Reshaping a nanobody's interface with a plasmid stabilization protein

The starting design is a 126-residue nanobody that lays all three CDR loops and part of its framework against a plasmid stabilization system protein, covering a surface loop and the neighboring strands.

The target sequence: MTWLVNFSAQAEKFLKQQRIPKDIIYRLIQKALMKFRGERININLKKLGGVWEGFYRIRKGKVRIMAEFNFDNASVYIEVIDWRGNAYKS

The starting nanobody: QVQLQESGGGLVQPGGSLRLSCAASGFTFSDSFMYWVRQAPEKGLEWVSTIRAHDGRTYYKDSVKGRFTVSRDNAKNTLYLQMNSLKPEDAAQYYCAKPDYDNAGRGPDNPENNYRGQGTQVTVSS

Here is the predicted structure of the unmutated complex.
Amino acid sequence: MTWLVNFSAQAEKFLKQQRIPKDIIYRLIQKALMKFRGERININLKKLGGVWEGFYRIRKGKVRIMAEFNFDNASVYIEVIDWRGNAYKS
Amino acid sequence: QVQLQESGGGLVQPGGSLRLSCAASGFTFSDSFMYWVRQAPEKGLEWVSTIRAHDGRTYYKDSVKGRFTVSRDNAKNTLYLQMNSLKPEDAAQYYCAKPDYDNAGRGPDNPENNYRGQGTQVTVSS
């Protein structure tokens, strides 16, 4: 099954500004989907609550992703992509 | 500049209803999920409800589920919270909020890392 991956305006802007190819994001999403299917995958994936209820956080190196997975229509919405440790911005 | 202005608060009896509104400007409203938080006197901020931008999904804190309904009107840049069957425990200053995407990594662990308005007071008493 092919999953659609959609990006928020913030995520699109971040990838463009940081010159990060979307392929990196697609690989992380693919790993998350494999882990949801029960495969043993080394991925930093956490279900969120509260304000972010319905979202998962994925971390790889300096990159952090906040994404919502819709299993009913096989789609992923990337709400945020940023650098881990965003507090270095001042 | 992001600006959020809440209104519609007031005094109601237990079991009563109020509809809060939040007028938004300074950003592309339709691109941002929006949420409500509340704060009772001398307490921390408490998440109440979220509405997503891309598909309109809504989420609620368990204690308000079935009584509160969050909605948005993207044409009017306005967020709403319909509050029914109000209880004394719902009394608080209510804020509408949007995530601070530059600091989104502080997200659910720090609800103060967001943009929010001045708030509107909801008081529930007999």

Residues are numbered sequentially along each chain, not by an antibody scheme. The binder's Phe33, Tyr35 and Trp47 gather around target Val51, its Arg52 and Arg57 pair with target Glu68, and its Tyr101 rests on target Glu79 and Val80. Every structure here is a prediction, and every effect on binding is computed from those models rather than measured. Each candidate makes substitutions in the baseline, the best nanobody so far.

1. What do D102Q and A104M do in CDR3? Binder Asp102 grazes target Asn86 and Lys89, while Ala104 sits on target Val80. The pair is predicted to be harmless, but is not kept. Gln102 stays peripheral, and Met104 trades Val80 for target Trp52, adding a backbone hydrogen bond to target Arg64. The gains and losses may cancel.

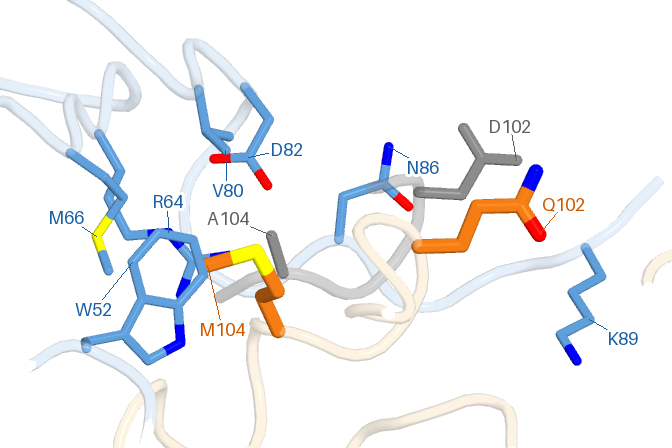
A104M and D102Q near target Trp52, Val80 and Asn86, with old side chains gray, new ones orange and target residues blue. Here and below, any dashes link polar atoms that lie close in one sampled model; the text counts only contacts that most of the models share.

2. Does a longer acid, D109E, matter where binder Asp109 has no lasting contact with the target? Computed binding stays level, and the baseline stands. Glu109 reaches target Arg57 to form a salt bridge, but such a pairing may barely repay the cost of shedding water.

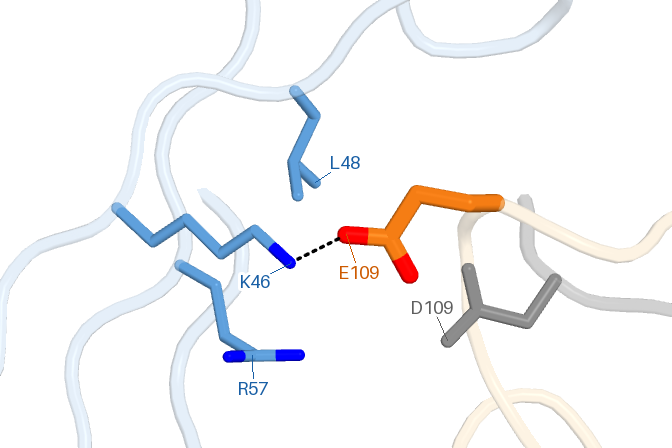
D109E beside target Lys46, Leu48 and Arg57.

3. How do the aromatic substitutions F33Y and H54F fare? In CDR1, Phe33 touches target Val51, Trp52 and Glu79, and in CDR2, His54 leans on target Tyr77. The candidate ranks worse. Phe54 adds target Asn6, but Tyr33 leaves Val51, and binder Thr50 loses its hydrogen bond to that valine's backbone. A looser hold on the loop may be responsible, though neither substitution is tested alone.

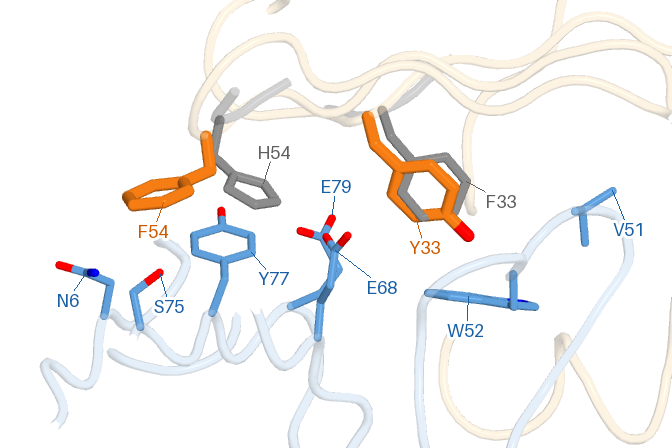
F33Y and H54F with target Asn6, Val51, Trp52 and Tyr77.

4. What about F33M with R57N? These replace the binder's ring against target Val51, Trp52 and Glu79 and a CDR2 salt bridge to target Glu68. The ranking hardly moves, so neither is retained. Met33 keeps Val51 and Trp52, while Asn57 only brushes Glu68. New contacts may compensate: binder Pro99 meets Trp52, and binder Asp109 pairs with target Arg57.

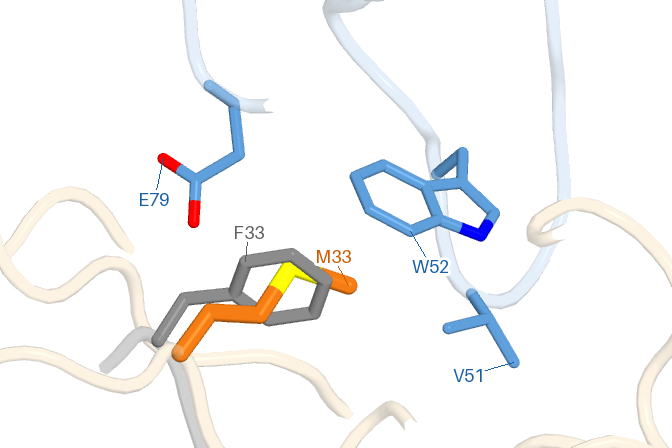
F33M next to target Val51, Trp52 and Glu79.

5. What happens when H54Y and Y59N relocate a tyrosine within CDR2? His54 touches target Tyr77, while Tyr59 lies across target Glu53 and Gly54 and hydrogen-bonds to Glu68. Predicted binding is much the same, and the baseline remains. In a shifted pose, Asn59 nearly lets go, but Tyr54 keeps Tyr77 and bonds to Glu68, perhaps taking over part of the old tyrosine's role.

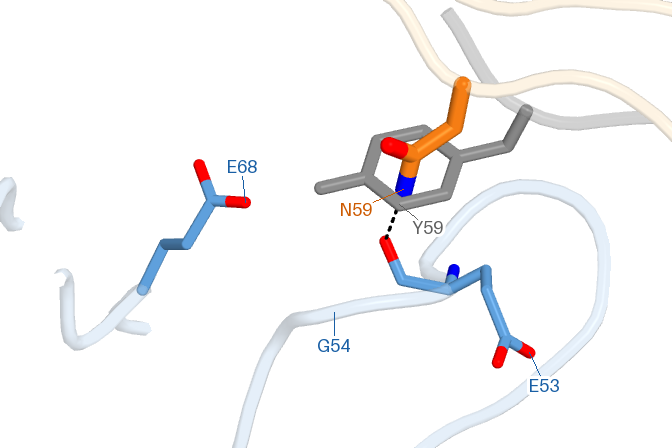
Y59N alongside target Glu53, Gly54 and Glu68.

6. Does E112G, which removes a CDR3 side chain with no steady target partner, have an effect? It is predicted to be harmless and is left behind. Gly112 makes no stable contact either, which probably explains the indifference, although binder Tyr101 slips off target Gln10.

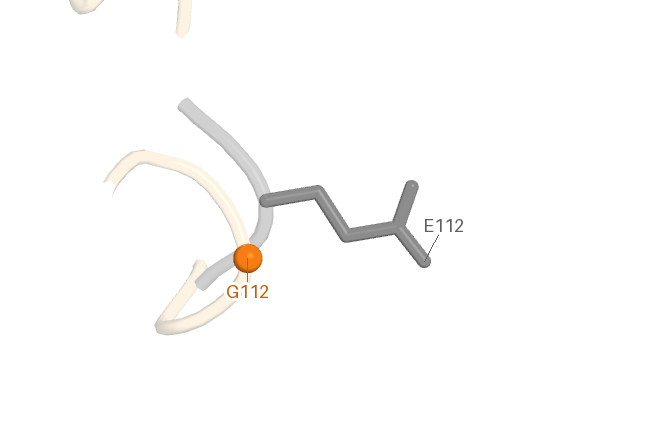
E112G, with no target residue near enough to draw.

7. How does CDR3 respond to D102S and A104L? Asp102 skims target Asn86 and Lys89, and Ala104 touches target Val80. The candidate ranks about level and is not adopted. Ser102 remains at the margin, while Leu104 spans target Trp52 and Val80 and bonds through its backbone to target Arg64. The contacts do not explain why this brings no gain.

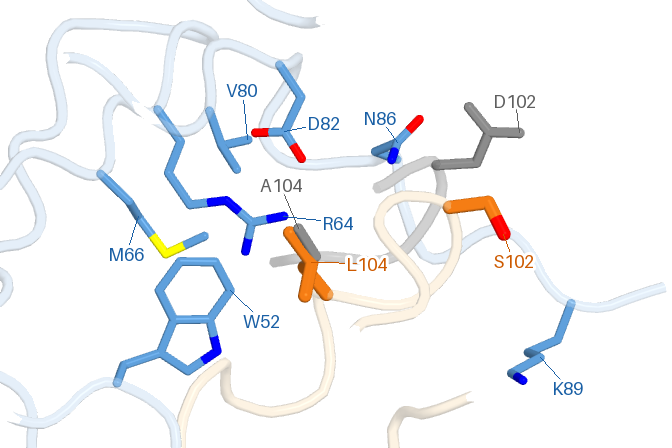
A104L and D102S among target Trp52, Arg64, Val80 and Asn86.

8. What if Y35R puts a charge where the CDR1 tyrosine rests on target Val51? Computed binding goes down sharply. The nanobody no longer has a reliable modelled position, so new contacts cannot be read. A plausible cause is that arginine is costly to bury against a nonpolar valine.

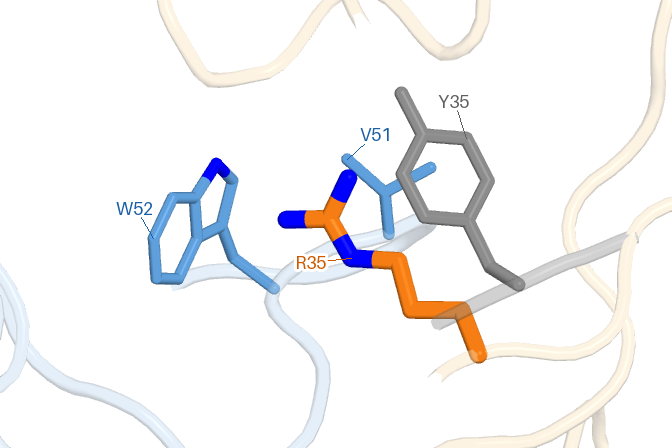
Y35R by target Val51 and Trp52.

9. What comes of combining F33L and R52H? Binder Phe33 contacts target Val51, Trp52 and Glu79. In CDR2, Arg52 bonds to the backbone of target Glu53, lies against Phe55 and forms a salt bridge with Glu68. The modelled interface improves greatly, and both substitutions enter the baseline. Leu33 settles against target Trp52 and Phe55. His52 keeps the arginine's partners, now hydrogen-bonding to Glu68, and adds target Gly54. Binder Thr50 and Pro99 gain packing against target Val51 and Trp52, respectively. The smaller side chains may let the loop seat more closely, but the credit cannot be divided.

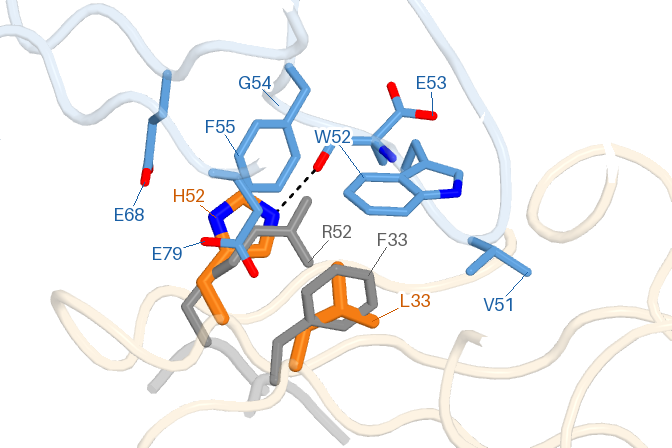
R52H and F33L around target Trp52, Glu53, Gly54, Phe55 and Glu68.

10. How does R57N do alone, removing binder Arg57's salt bridge to target Glu68? It is predicted to strengthen binding and is carried forward. Asn57 now hydrogen-bonds to Glu68, which it scarcely reaches in candidate 4. A compact polar group may suit this spot once the surrounding side chains have changed.

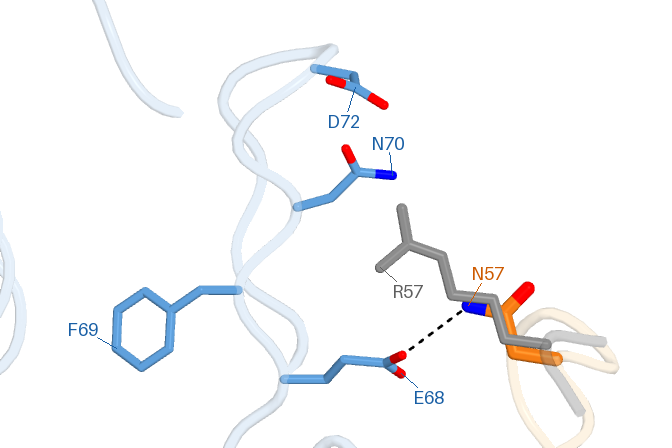
R57N near target Glu68, Phe69, Asn70 and Asp72.

11. What does D109E do on this baseline, where binder Asp109 just grazes target Gly49? The modelled interface holds steady, and the substitution is set aside. Glu109 only brushes target Trp52, while binder Ala104 loses target Val80. The longer acid apparently finds little to hold.

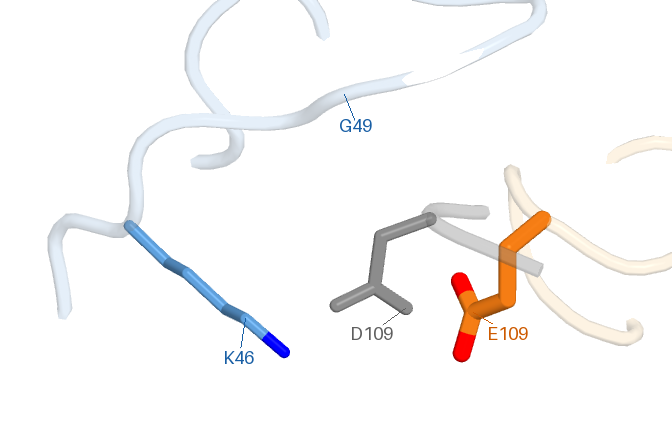
D109E with target Lys46 and Gly49.

12. Does D102S matter by itself, given binder Asp102's faint contact with target Asp82? Computed binding is essentially unchanged, and the baseline stays. Ser102 has no lasting partner, binder Ala104 moves from target Val80 to Asp82, and binder Gly105 loses its backbone bond to target Arg64. Position 102 seems to contribute little.

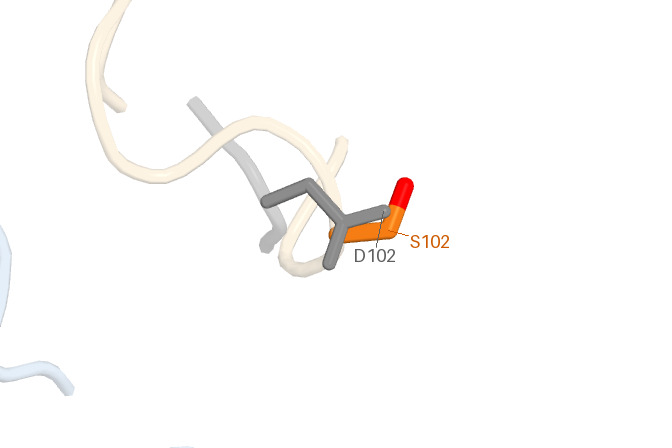
D102S with the old binder laid onto the new pose and no target residue close enough to draw.

13. What follows from H54F and P99L? Binder His54 rests on target Tyr77, and Pro99 in CDR3 on target Trp52. The modelled interface deteriorates severely. Both contacts survive, and Phe54 adds target Asn6, so lost packing is no explanation. Proline's rigidity or histidine's polarity may matter, but the pair leaves this unresolved.

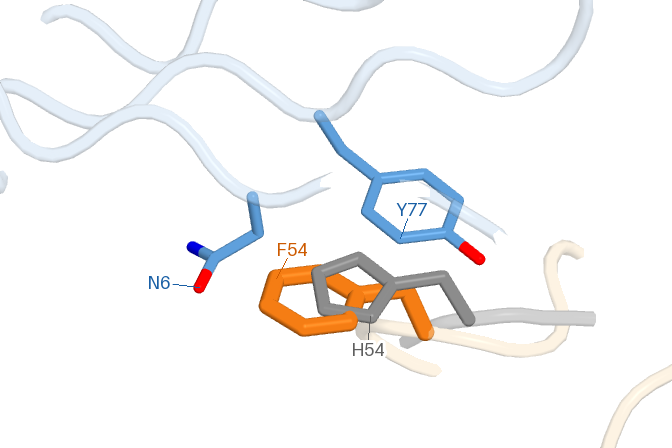
H54F beside target Asn6 and Tyr77.

14. How do A104L and D109E behave together? Binder Ala104 touches target Val80, while Asp109 skims target Gly49. Computed binding goes up, and both join the baseline. Leu104 bridges target Trp52 and Val80, Glu109 forms a salt bridge with target Lys46 and lies along Leu48, and binder Pro111 reaches target Val51. Since D109E alone changes little, the gain likely needs the leucine's extra hydrophobic reach, possibly in cooperation with the glutamate.

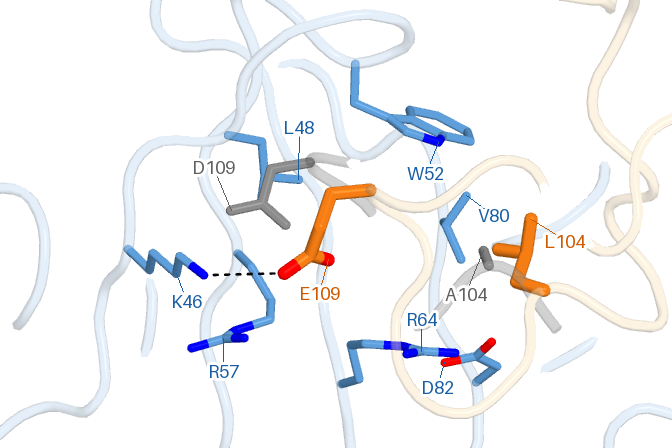
A104L and D109E among target Lys46, Leu48, Trp52 and Val80.

15. What is the effect of R106F, where the CDR3 arginine touches target Gly85 and bonds through its backbone to target Arg64? It is predicted to be harmful. Phe106 keeps Gly85 but loses the hydrogen bond, and binder Pro111 leaves target Val51. The ring may alter the path of CDR3.

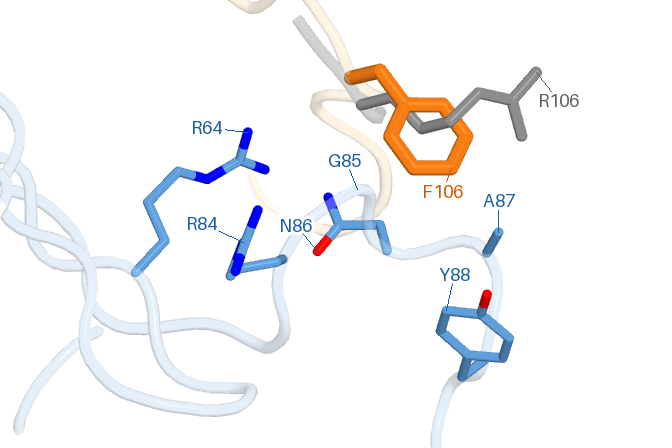
R106F near target Arg64, Gly85 and Tyr88.

16. Does D100T make a difference, when Asp100 in CDR3 has no stable target contact? The candidate ranks worse. Thr100 has none either, but binder Leu104 loses target Val80, Gly105 loses its bond to target Arg64, and Glu109 switches from target Lys46 to target Arg57 and Arg59. The aspartate may help shape CDR3 from within.

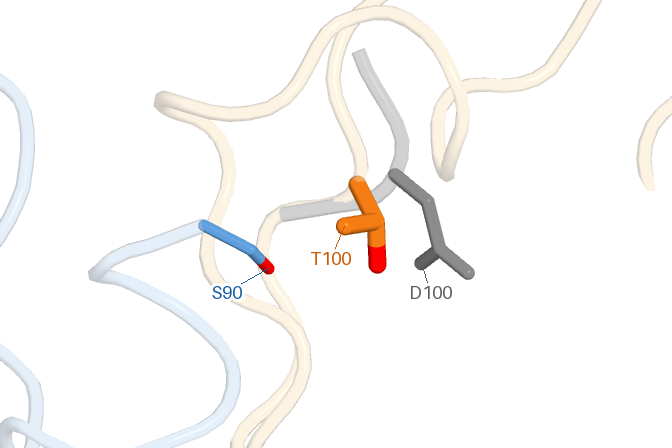
D100T with target Ser90.

17. What happens when G105E adds an acidic side chain to a glycine whose backbone bonds to target Arg64? The substitution is predicted to weaken binding. Despite their opposite charges, Glu105 hardly meets Arg64. Binder Glu109 also loses target Lys46 and Leu48, and Pro111 loses target Val51. Glycine probably permits a loop shape that glutamate disturbs.

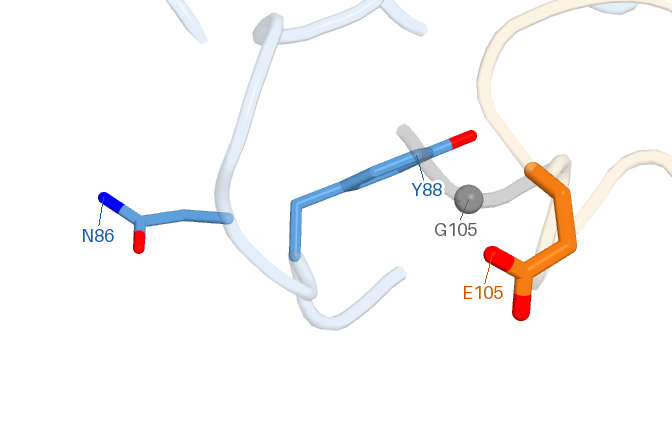
G105E next to target Asn86 and Tyr88.

The best design overall is candidate 14, carrying F33L, R52H, R57N, A104L and D109E. It ranks far better than the start, and its interface is predicted with confidence.

Its sequence: QVQLQESGGGLVQPGGSLRLSCAASGFTFSDSLMYWVRQAPEKGLEWVSTIHAHDGNTYYKDSVKGRFTVSRDNAKNTLYLQMNSLKPEDAAQYYCAKPDYDNLGRGPENPENNYRGQGTQVTVSS

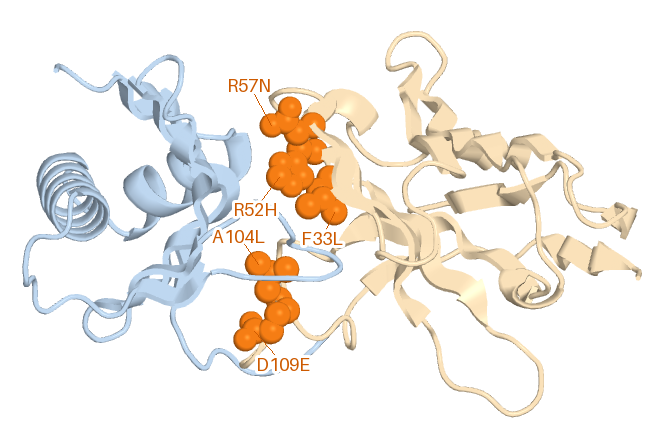
The whole final complex, with the target pale blue, the binder pale orange and side chains that differ from the start as orange spheres.

The predictions favor a binder that encloses target Val51, Trp52 and Phe55 in nonpolar surface. Binder Tyr35 and Trp47 offer rings to Val51, Leu33 fits against Trp52 and Phe55, and Tyr101 and Leu104 link Trp52 to target Val80. Around target Glu68, they favor hydrogen bonding from binder His52, Asn57 and Tyr59 over the starting arginine salt bridges. Binder Glu109 can supply an acid for target Lys46, though its modelled benefit appears only alongside Leu104.

They also favor preserving the shape of CDR3, including Asp100 and the Gly105 and Arg106 backbone bonds to target Arg64. The changes to avoid are arginine at binder position 35, glutamate at 105, phenylalanine at 106, threonine at 100, and Phe54 paired with either Tyr33 or Leu99. Positions 102 and 112 look tolerant. Across these models, an added contact seems most useful when the rest of the interface stays seated.